The target is a ParB N-terminal domain-containing protein from Bacillota.

Target sequence: MEIQEIKIKDCIAFKDNPFKIRDTLDMELLVESIAENGVLIPIIVRKAKLNQYEVISGQRRIYACQKAGIESIPAIVEELSRDESIIMLVDANLHMMIQR

Starting Fv, with heavy (HC) and light (LC) chains each numbered sequentially: VH: EVQLQESGPSLVKPSQTLSLTCSVTGDSVTNGFWSWIRKFPGNKLEYMGYIDFNGDTNYHPSLKSRISITRDTSKNQYYLQLNSVTTEDTATYYCASSPGKVWGAGTTVTVSS VL: DIVLTQSPATLSVTPGDSVSLSCRASQSVSKSLHWYQQKSHESPRLLIKYASILESGIPSRFSGSGSGTDFTLSINSVETEDFGMYFCQQAIQNPSTFGGGTKLEIK

A model of the two together, with the target as the first chain:
Amino acid sequence: MEIQEIKIKDCIAFKDNPFKIRDTLDMELLVESIAENGVLIPIIVRKAKLNQYEVISGQRRIYACQKAGIESIPAIVEELSRDESIIMLVDANLHMMIQR
Amino acid sequence: EVQLQESGPSLVKPSQTLSLTCSVTGDSVTNGFWSWIRKFPGNKLEYMGYIDFNGDTNYHPSLKSRISITRDTSKNQYYLQLNSVTTEDTATYYCASSPGKVWGAGTTVTVSS
Amino acid sequence: DIVLTQSPATLSVTPGDSVSLSCRASQSVSKSLHWYQQKSHESPRLLIKYASILESGIPSRFSGSGSGTDFTLSINSVETEDFGMYFCQQAIQNPSTFGGGTKLEIK
């Protein structure tokens, strides 16, 4: 588990409305904390095509960085093949259920 | 180097729509937050609203019924529209990046018959 | 709306003096307060963000302090280029608001 600094402009947001960010006091306090202290807990991303990263976790931290004018963020890069293995296990279980 | 430049008419008649363009160079309007701020005669500043990197907007509540902030990502521009203007909308209008790091030069708009 | 009251309205000083400008909020803004300088016929210039963080490129003679409702912009040894208007801005809630300004002028 290695932490890398990545550029936020290289992050692909979860497109189909993964969450609704509201202009709340909680968000403004997060923006303030990040401006003062930086991002303390790395975001989680998966490597995408070319030099881009798909955001798995940390959308609020990315939003706060953008609002504070911060360009880079600490991230942990995860492998995509793990999710494929989980999907295959789920599919196998469904096959066993149907045949019973 | 990020630069912002306002453009639009300097004179608008009452009841018309004020339309301004902010041209952005050195960064993409799809990164960060992009604001409109105006300065009235007498040195009073008013934060009008912003458009964020997702294209979502946030407006001053007193302007919400007549303000629109939009963008064109292919032109790297964002826009202000203010409907039904009155002489009280006479001001110098600024575009700015959040948190106020870069400002345009400002454009003075007079609302008069 | 959160009202920001700046005092004094005008501050007359001689170059080399050290000064403090006050911004008081009608309710807590935490540290979400920014300071700007605006000279005649120029755009505002960000000096201090989030109460105390000096913006890149701003001389170290500028500093900010405070949290909650009471904030101070300090200028150690005022220089001739420092004369002009100073505004505070809160960004904790919508609408974001500005103070009425303090004019720093030569004595």

Every structure and outcome here is predicted rather than measured.

The first mutant combines HC Y50F and LC N94P. HC Tyr50 grazes target Asp23, Tyr63 and Lys67; LC Asn94 makes no lasting contact. It is predicted to bind more weakly than the starting design. Phe50 brushes only Tyr63 and Pro94 stays unengaged, so the lost hydroxyl may matter, though proline could also distort its loop.

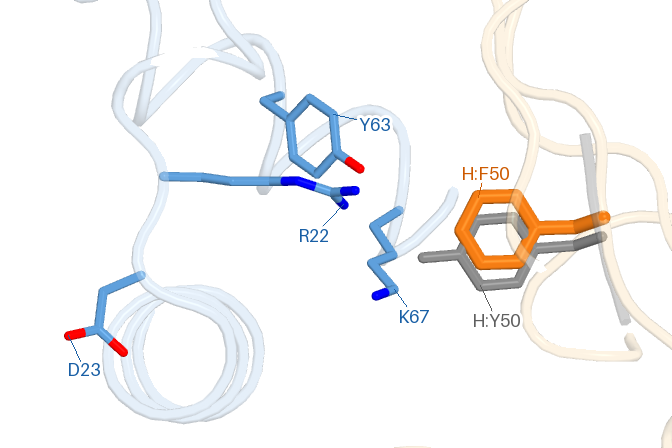
HC Y50F, old side chain gray and new orange, with target Asp23, Tyr63 and Lys67 in blue. Only one of the repeated predictions is pictured each time, with dashes for its possible hydrogen bonds; the text goes by what most predictions agree on, which may be fewer bonds.

HC S98Q, LC Y50K and LC I53W replace a hydrogen bond to target Lys67's backbone, an aromatic against Val31, Glu32 and Ala35, and another Ala35 contact, respectively. Predicted binding is much weaker. No reliable pose emerges; these close contacts may not accommodate such different shapes.

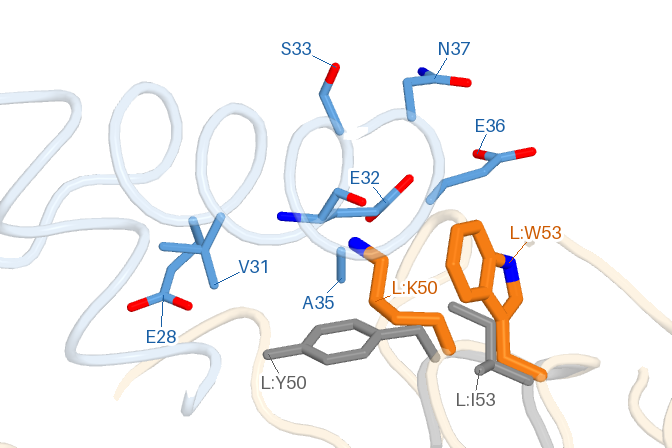
LC Y50K and I53W, overlaid on the lead's pose, near target Val31, Glu32 and Ala35.

Next come HC F33R, Y50D and F53Y. Both phenylalanines rest on target Tyr63 and Gln66, Phe33 also meets Lys67, and Tyr50 skims Asp23. The mutant is probably far looser than the current lead, as modelled. Its placement is uncertain, but Arg33 near Lys67 and Asp50 near Asp23 could both bring repulsion.

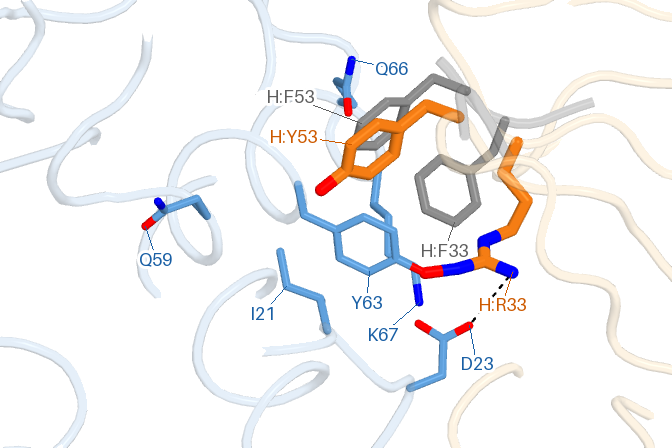
HC F33R and F53Y with target Asp23, Tyr63, Gln66 and Lys67.

LC S30M, Y50F and I92N alter a hydrogen bond to target Glu32, the ring against Val31, Glu32 and Ala35, and a contact with Leu25. This binder is predicted to bind much more weakly. It finds no settled pose, perhaps because methionine cannot replace serine's hydrogen bond and asparagine suits leucine poorly.

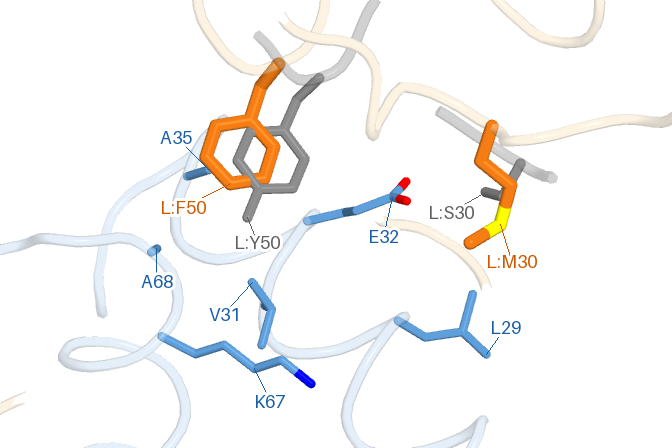
LC Y50F and S30M with target Val31, Glu32 and Ala35.

LC Y50F returns alongside LC K31L and I92T. Lys31 holds target Glu32 and forms a salt bridge with Glu36, Tyr50 lies beside Glu32, and Ile92 meets Leu25. Computed binding is far weaker. The docking is unresolved; losing a positive charge beside two glutamates is one plausible cause.

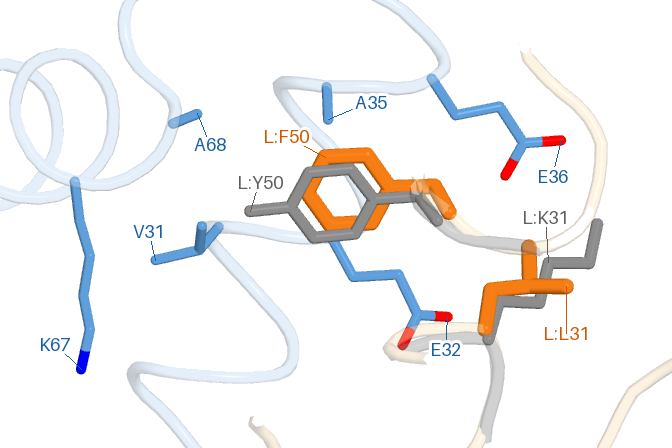
LC Y50F and K31L, overlaid on the lead's pose, near target Glu32, Ala35 and Glu36.

HC F53D with LC Y50F changes the rings against target Tyr63 and Gln66 and against Val31, Glu32 and Ala35. The prediction is probably much looser binding. No dependable pose results. Aspartate gives up aromatic packing, though LC Y50F, never tested alone, may contribute.

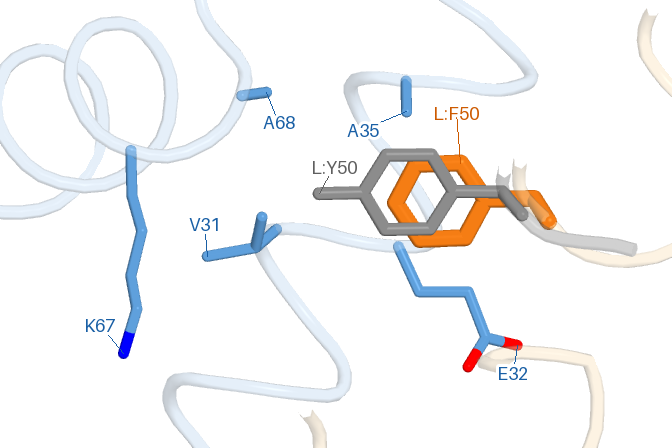
LC Y50F, overlaid on the lead's pose, near target Val31, Glu32 and Ala35.

HC F33H and N58K replace the ring on target Tyr63, Gln66 and Lys67 and a glancing contact with Asp23. This mutant is predicted to bind far more weakly than the current lead. His33 keeps those partners, Lys58 hydrogen-bonds to Asp23's backbone, and HC Asp52 engages Tyr63, but HC Gly32 loses its backbone hydrogen bond to Gln66. That loss, or histidine's greater polarity, may outweigh the gains.

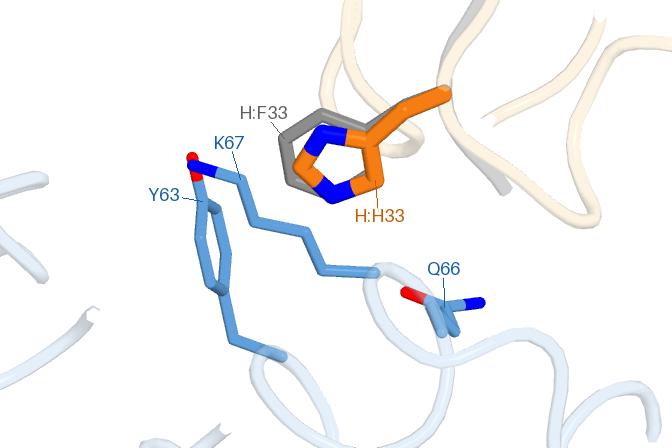
HC F33H with target Tyr63, Gln66 and Lys67.

HC N31S, HC Y50K and LC I53R change the residues against target Lys9, near Asp23 and against Ala35, respectively. Modelled binding is much weaker. Lysine could complement Asp23, but without a trustworthy pose, contacts cannot explain the result.

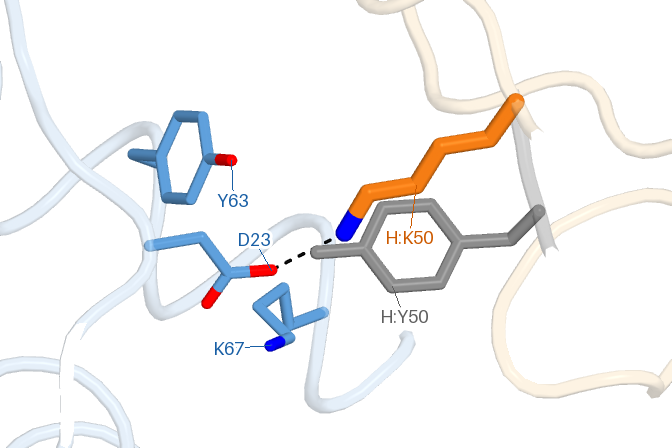
HC Y50K with target Asp23, Tyr63 and Lys67.

HC D52F, LC I53S and LC I92A affect a faint contact with target Tyr63 and the packing on Ala35 and Leu25. The mutant is probably far looser, by prediction. Its position is undetermined; shortening both isoleucines likely sacrifices hydrophobic contact.

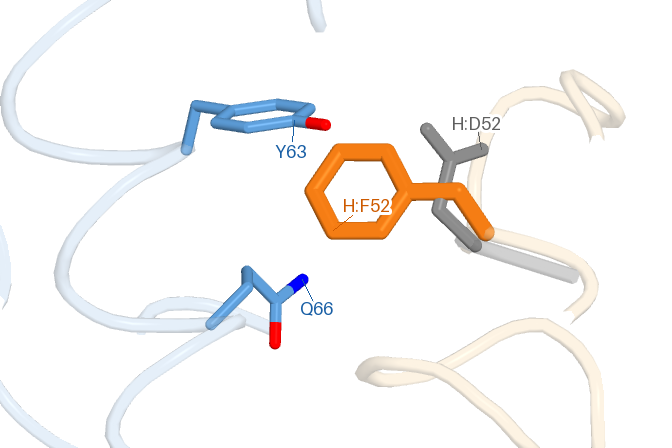
HC D52F, overlaid on the lead's pose, near target Tyr63 and Gln66.

HC G32H, HC F33K and LC I92R involve the backbone bond to target Gln66, the ring on Tyr63, Gln66 and Lys67, and the Leu25 contact. This binder is expected to bind much more weakly. It does not dock convincingly, possibly because charges replace two hydrophobic side chains.

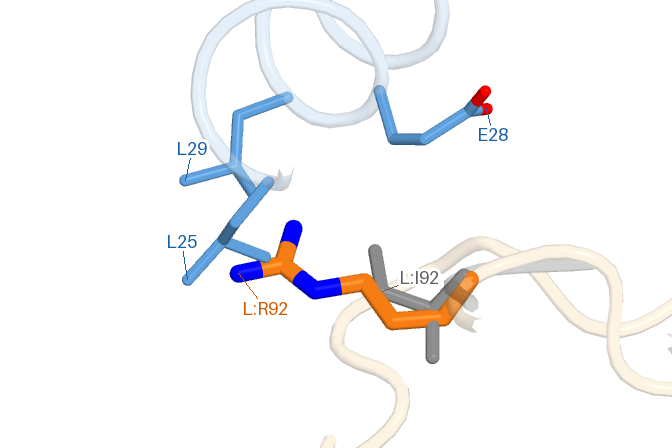
LC I92R, overlaid on the lead's pose, near target Leu25, Glu28 and Leu29.

HC F53W, HC P99W and LC K31Y replace residues touching target Tyr63 and Gln66, Ala68, and Glu32 and Glu36, respectively. Predicted binding is far weaker. No clear pose forms; the tryptophans may crowd the surface, and tyrosine cannot form the salt bridge.

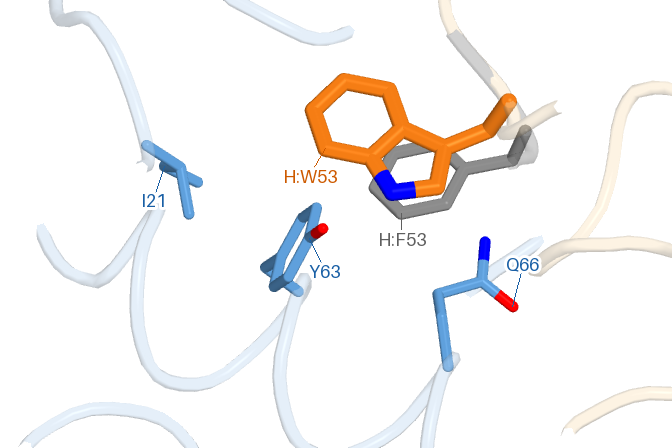
HC F53W, overlaid on the lead's pose, near target Ile21, Tyr63 and Gln66.

In HC G32H, F33W and N58R, the old residues hydrogen-bond to target Gln66, rest on Tyr63, Gln66 and Lys67, and graze Asp23. The mutant is probably much looser than the current lead, as computed. His32 disengages, Trp33 trades Gln66 for Asp23, and Arg58 bonds to Asp23's backbone. Despite further new contacts, losing hold of Gln66 again appears costly.

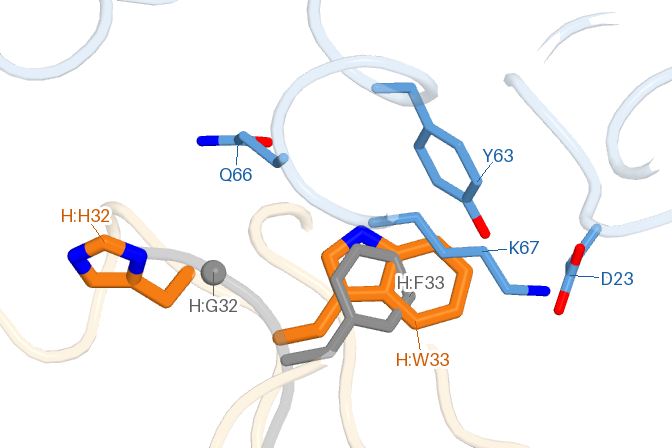
HC F33W and G32H with target Asp23, Tyr63, Gln66 and Lys67.

HC G32F and N54Q change the glycine bonded to target Gln66 and an asparagine with no stable contact. This mutant is predicted to bind more strongly and becomes the current lead. Phe32 keeps the backbone bond and lies against Gln66, Gly69 and Glu71, while Gln54 only brushes Ile21 and Tyr63. The added packing, which His32 did not achieve, likely outweighs HC Asp27's new proximity to like-charged Glu71.

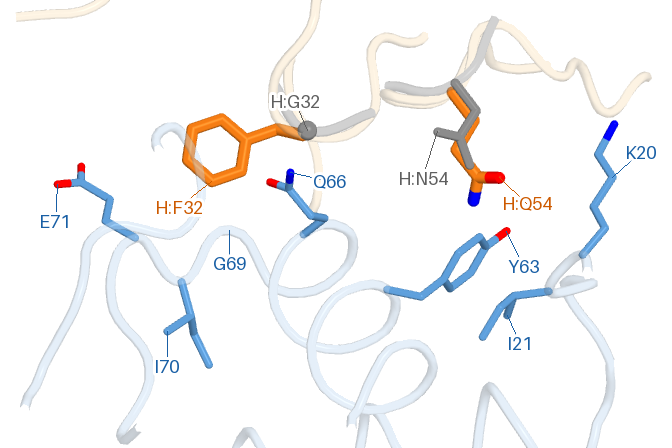
HC G32F and N54Q with target Ile21, Tyr63, Gln66, Gly69 and Glu71.

HC N31F, Y50R and S98N build on that lead, where Asn31 touches target Lys9, Tyr50 now hydrogen-bonds to Asp23, and Ser98 bonds to Lys67's backbone. Predicted binding is stronger, and all three carry forward. Phe31 and Asn98 keep their predecessors' contacts, Arg50 forms a salt bridge with Asp23, and HC Asp52 hydrogen-bonds to Tyr63. The bridge plausibly helps, but it is not isolated, and the earlier Lys50 mutant shows that a positive charge here is no guarantee.

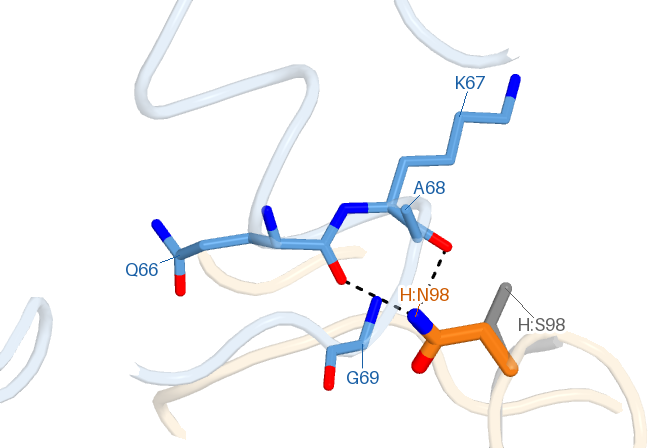
HC S98N with target Gln66, Lys67, Ala68 and Gly69.

HC D52N and N98R alter the hydrogen bonds to target Tyr63 and the Lys67 backbone. The mutant is probably far looser than the current lead, as modelled. Its pose is unreliable. Asparagine may be a poorer acceptor than aspartate, and arginine, like glutamine earlier, may be too long for position 98.

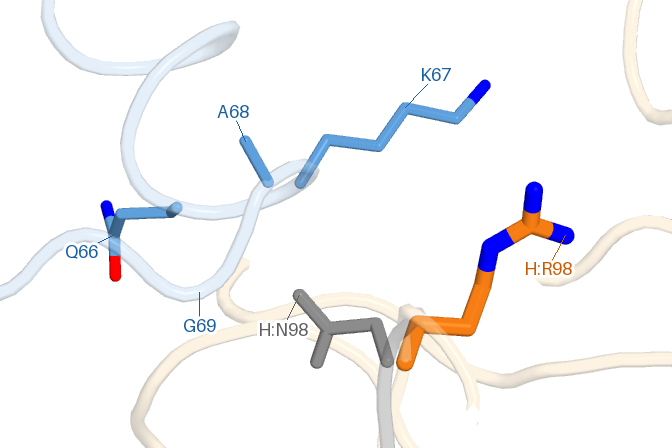
HC N98R, overlaid on the lead's pose, near target Lys67 and Ala68.

HC K101A, LC I92W and LC Q93L follow; of the old residues, only Ile92 steadily touches the target, at Leu25. This binder is predicted to bind about as strongly as the current lead, which stays. Trp92 covers Leu25, Glu28 and Leu29, Leu93 reaches Leu25, and Ala101 remains unengaged. LC Ser32 gains hydrogen bonds to Glu32 while LC Lys31 stops packing against it, so gains and losses may cancel.

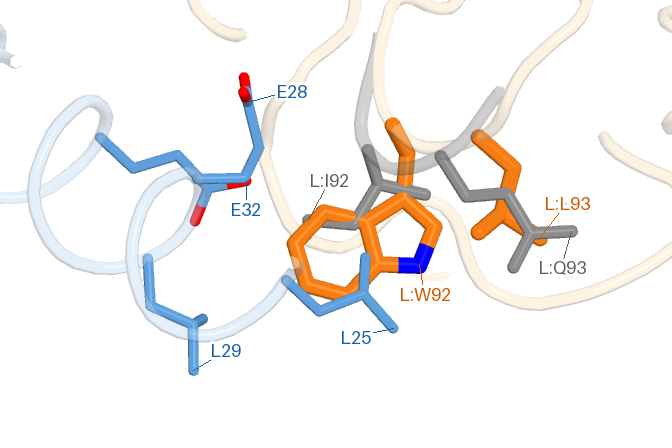
LC I92W and Q93L with target Leu25, Glu28, Leu29 and Glu32.

The best design carries HC N31F, G32F, Y50R, N54Q and S98N. Its predicted binding is far stronger than the start's, with moderate confidence in the interface.

Final sequence: VH: EVQLQESGPSLVKPSQTLSLTCSVTGDSVTFFFWSWIRKFPGNKLEYMGRIDFQGDTNYHPSLKSRISITRDTSKNQYYLQLNSVTTEDTATYYCASNPGKVWGAGTTVTVSS VL: DIVLTQSPATLSVTPGDSVSLSCRASQSVSKSLHWYQQKSHESPRLLIKYASILESGIPSRFSGSGSGTDFTLSINSVETEDFGMYFCQQAIQNPSTFGGGTKLEIK

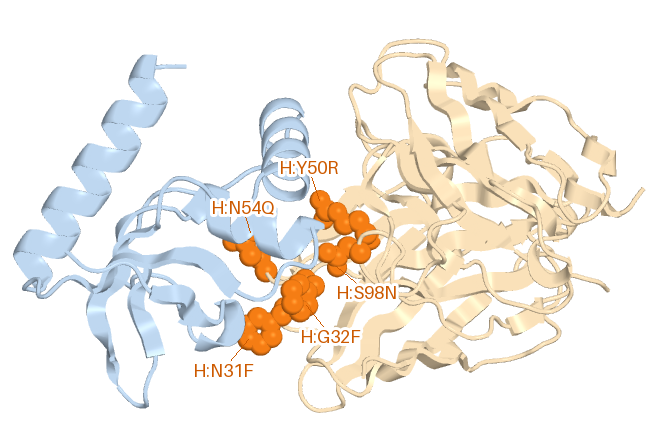
The final complex, target pale blue and binder pale orange, with substituted side chains as orange spheres.

The predictions favor a binder that grips two target helices. On the first, HC Phe33 and Phe53 cover target Tyr63 and Gln66, while HC Phe32 adds packing and preserves the backbone bond to Gln66. Around them, the favored residues are aspartate at HC 52 for Tyr63, a short polar side chain at HC 98 for Lys67's backbone, proline at HC 99 for Ala68, and arginine at HC 50 for Asp23. HC Phe31, Phe32 and Asp27 engage target Lys9.

On the second helix, the predictions favor LC Ser30 and Lys31 for the target's acidic Glu32 and Glu36, LC Tyr50 and Ile53 around Ala35, and a sizeable hydrophobe at LC 92 for nearby Leu25. They argue against loosening the hold on Gln66, removing the LC Lys31 charge, or putting charged or small polar residues in place of hydrophobic contacts. Every mutant combines substitutions, so each single-position preference remains an inference.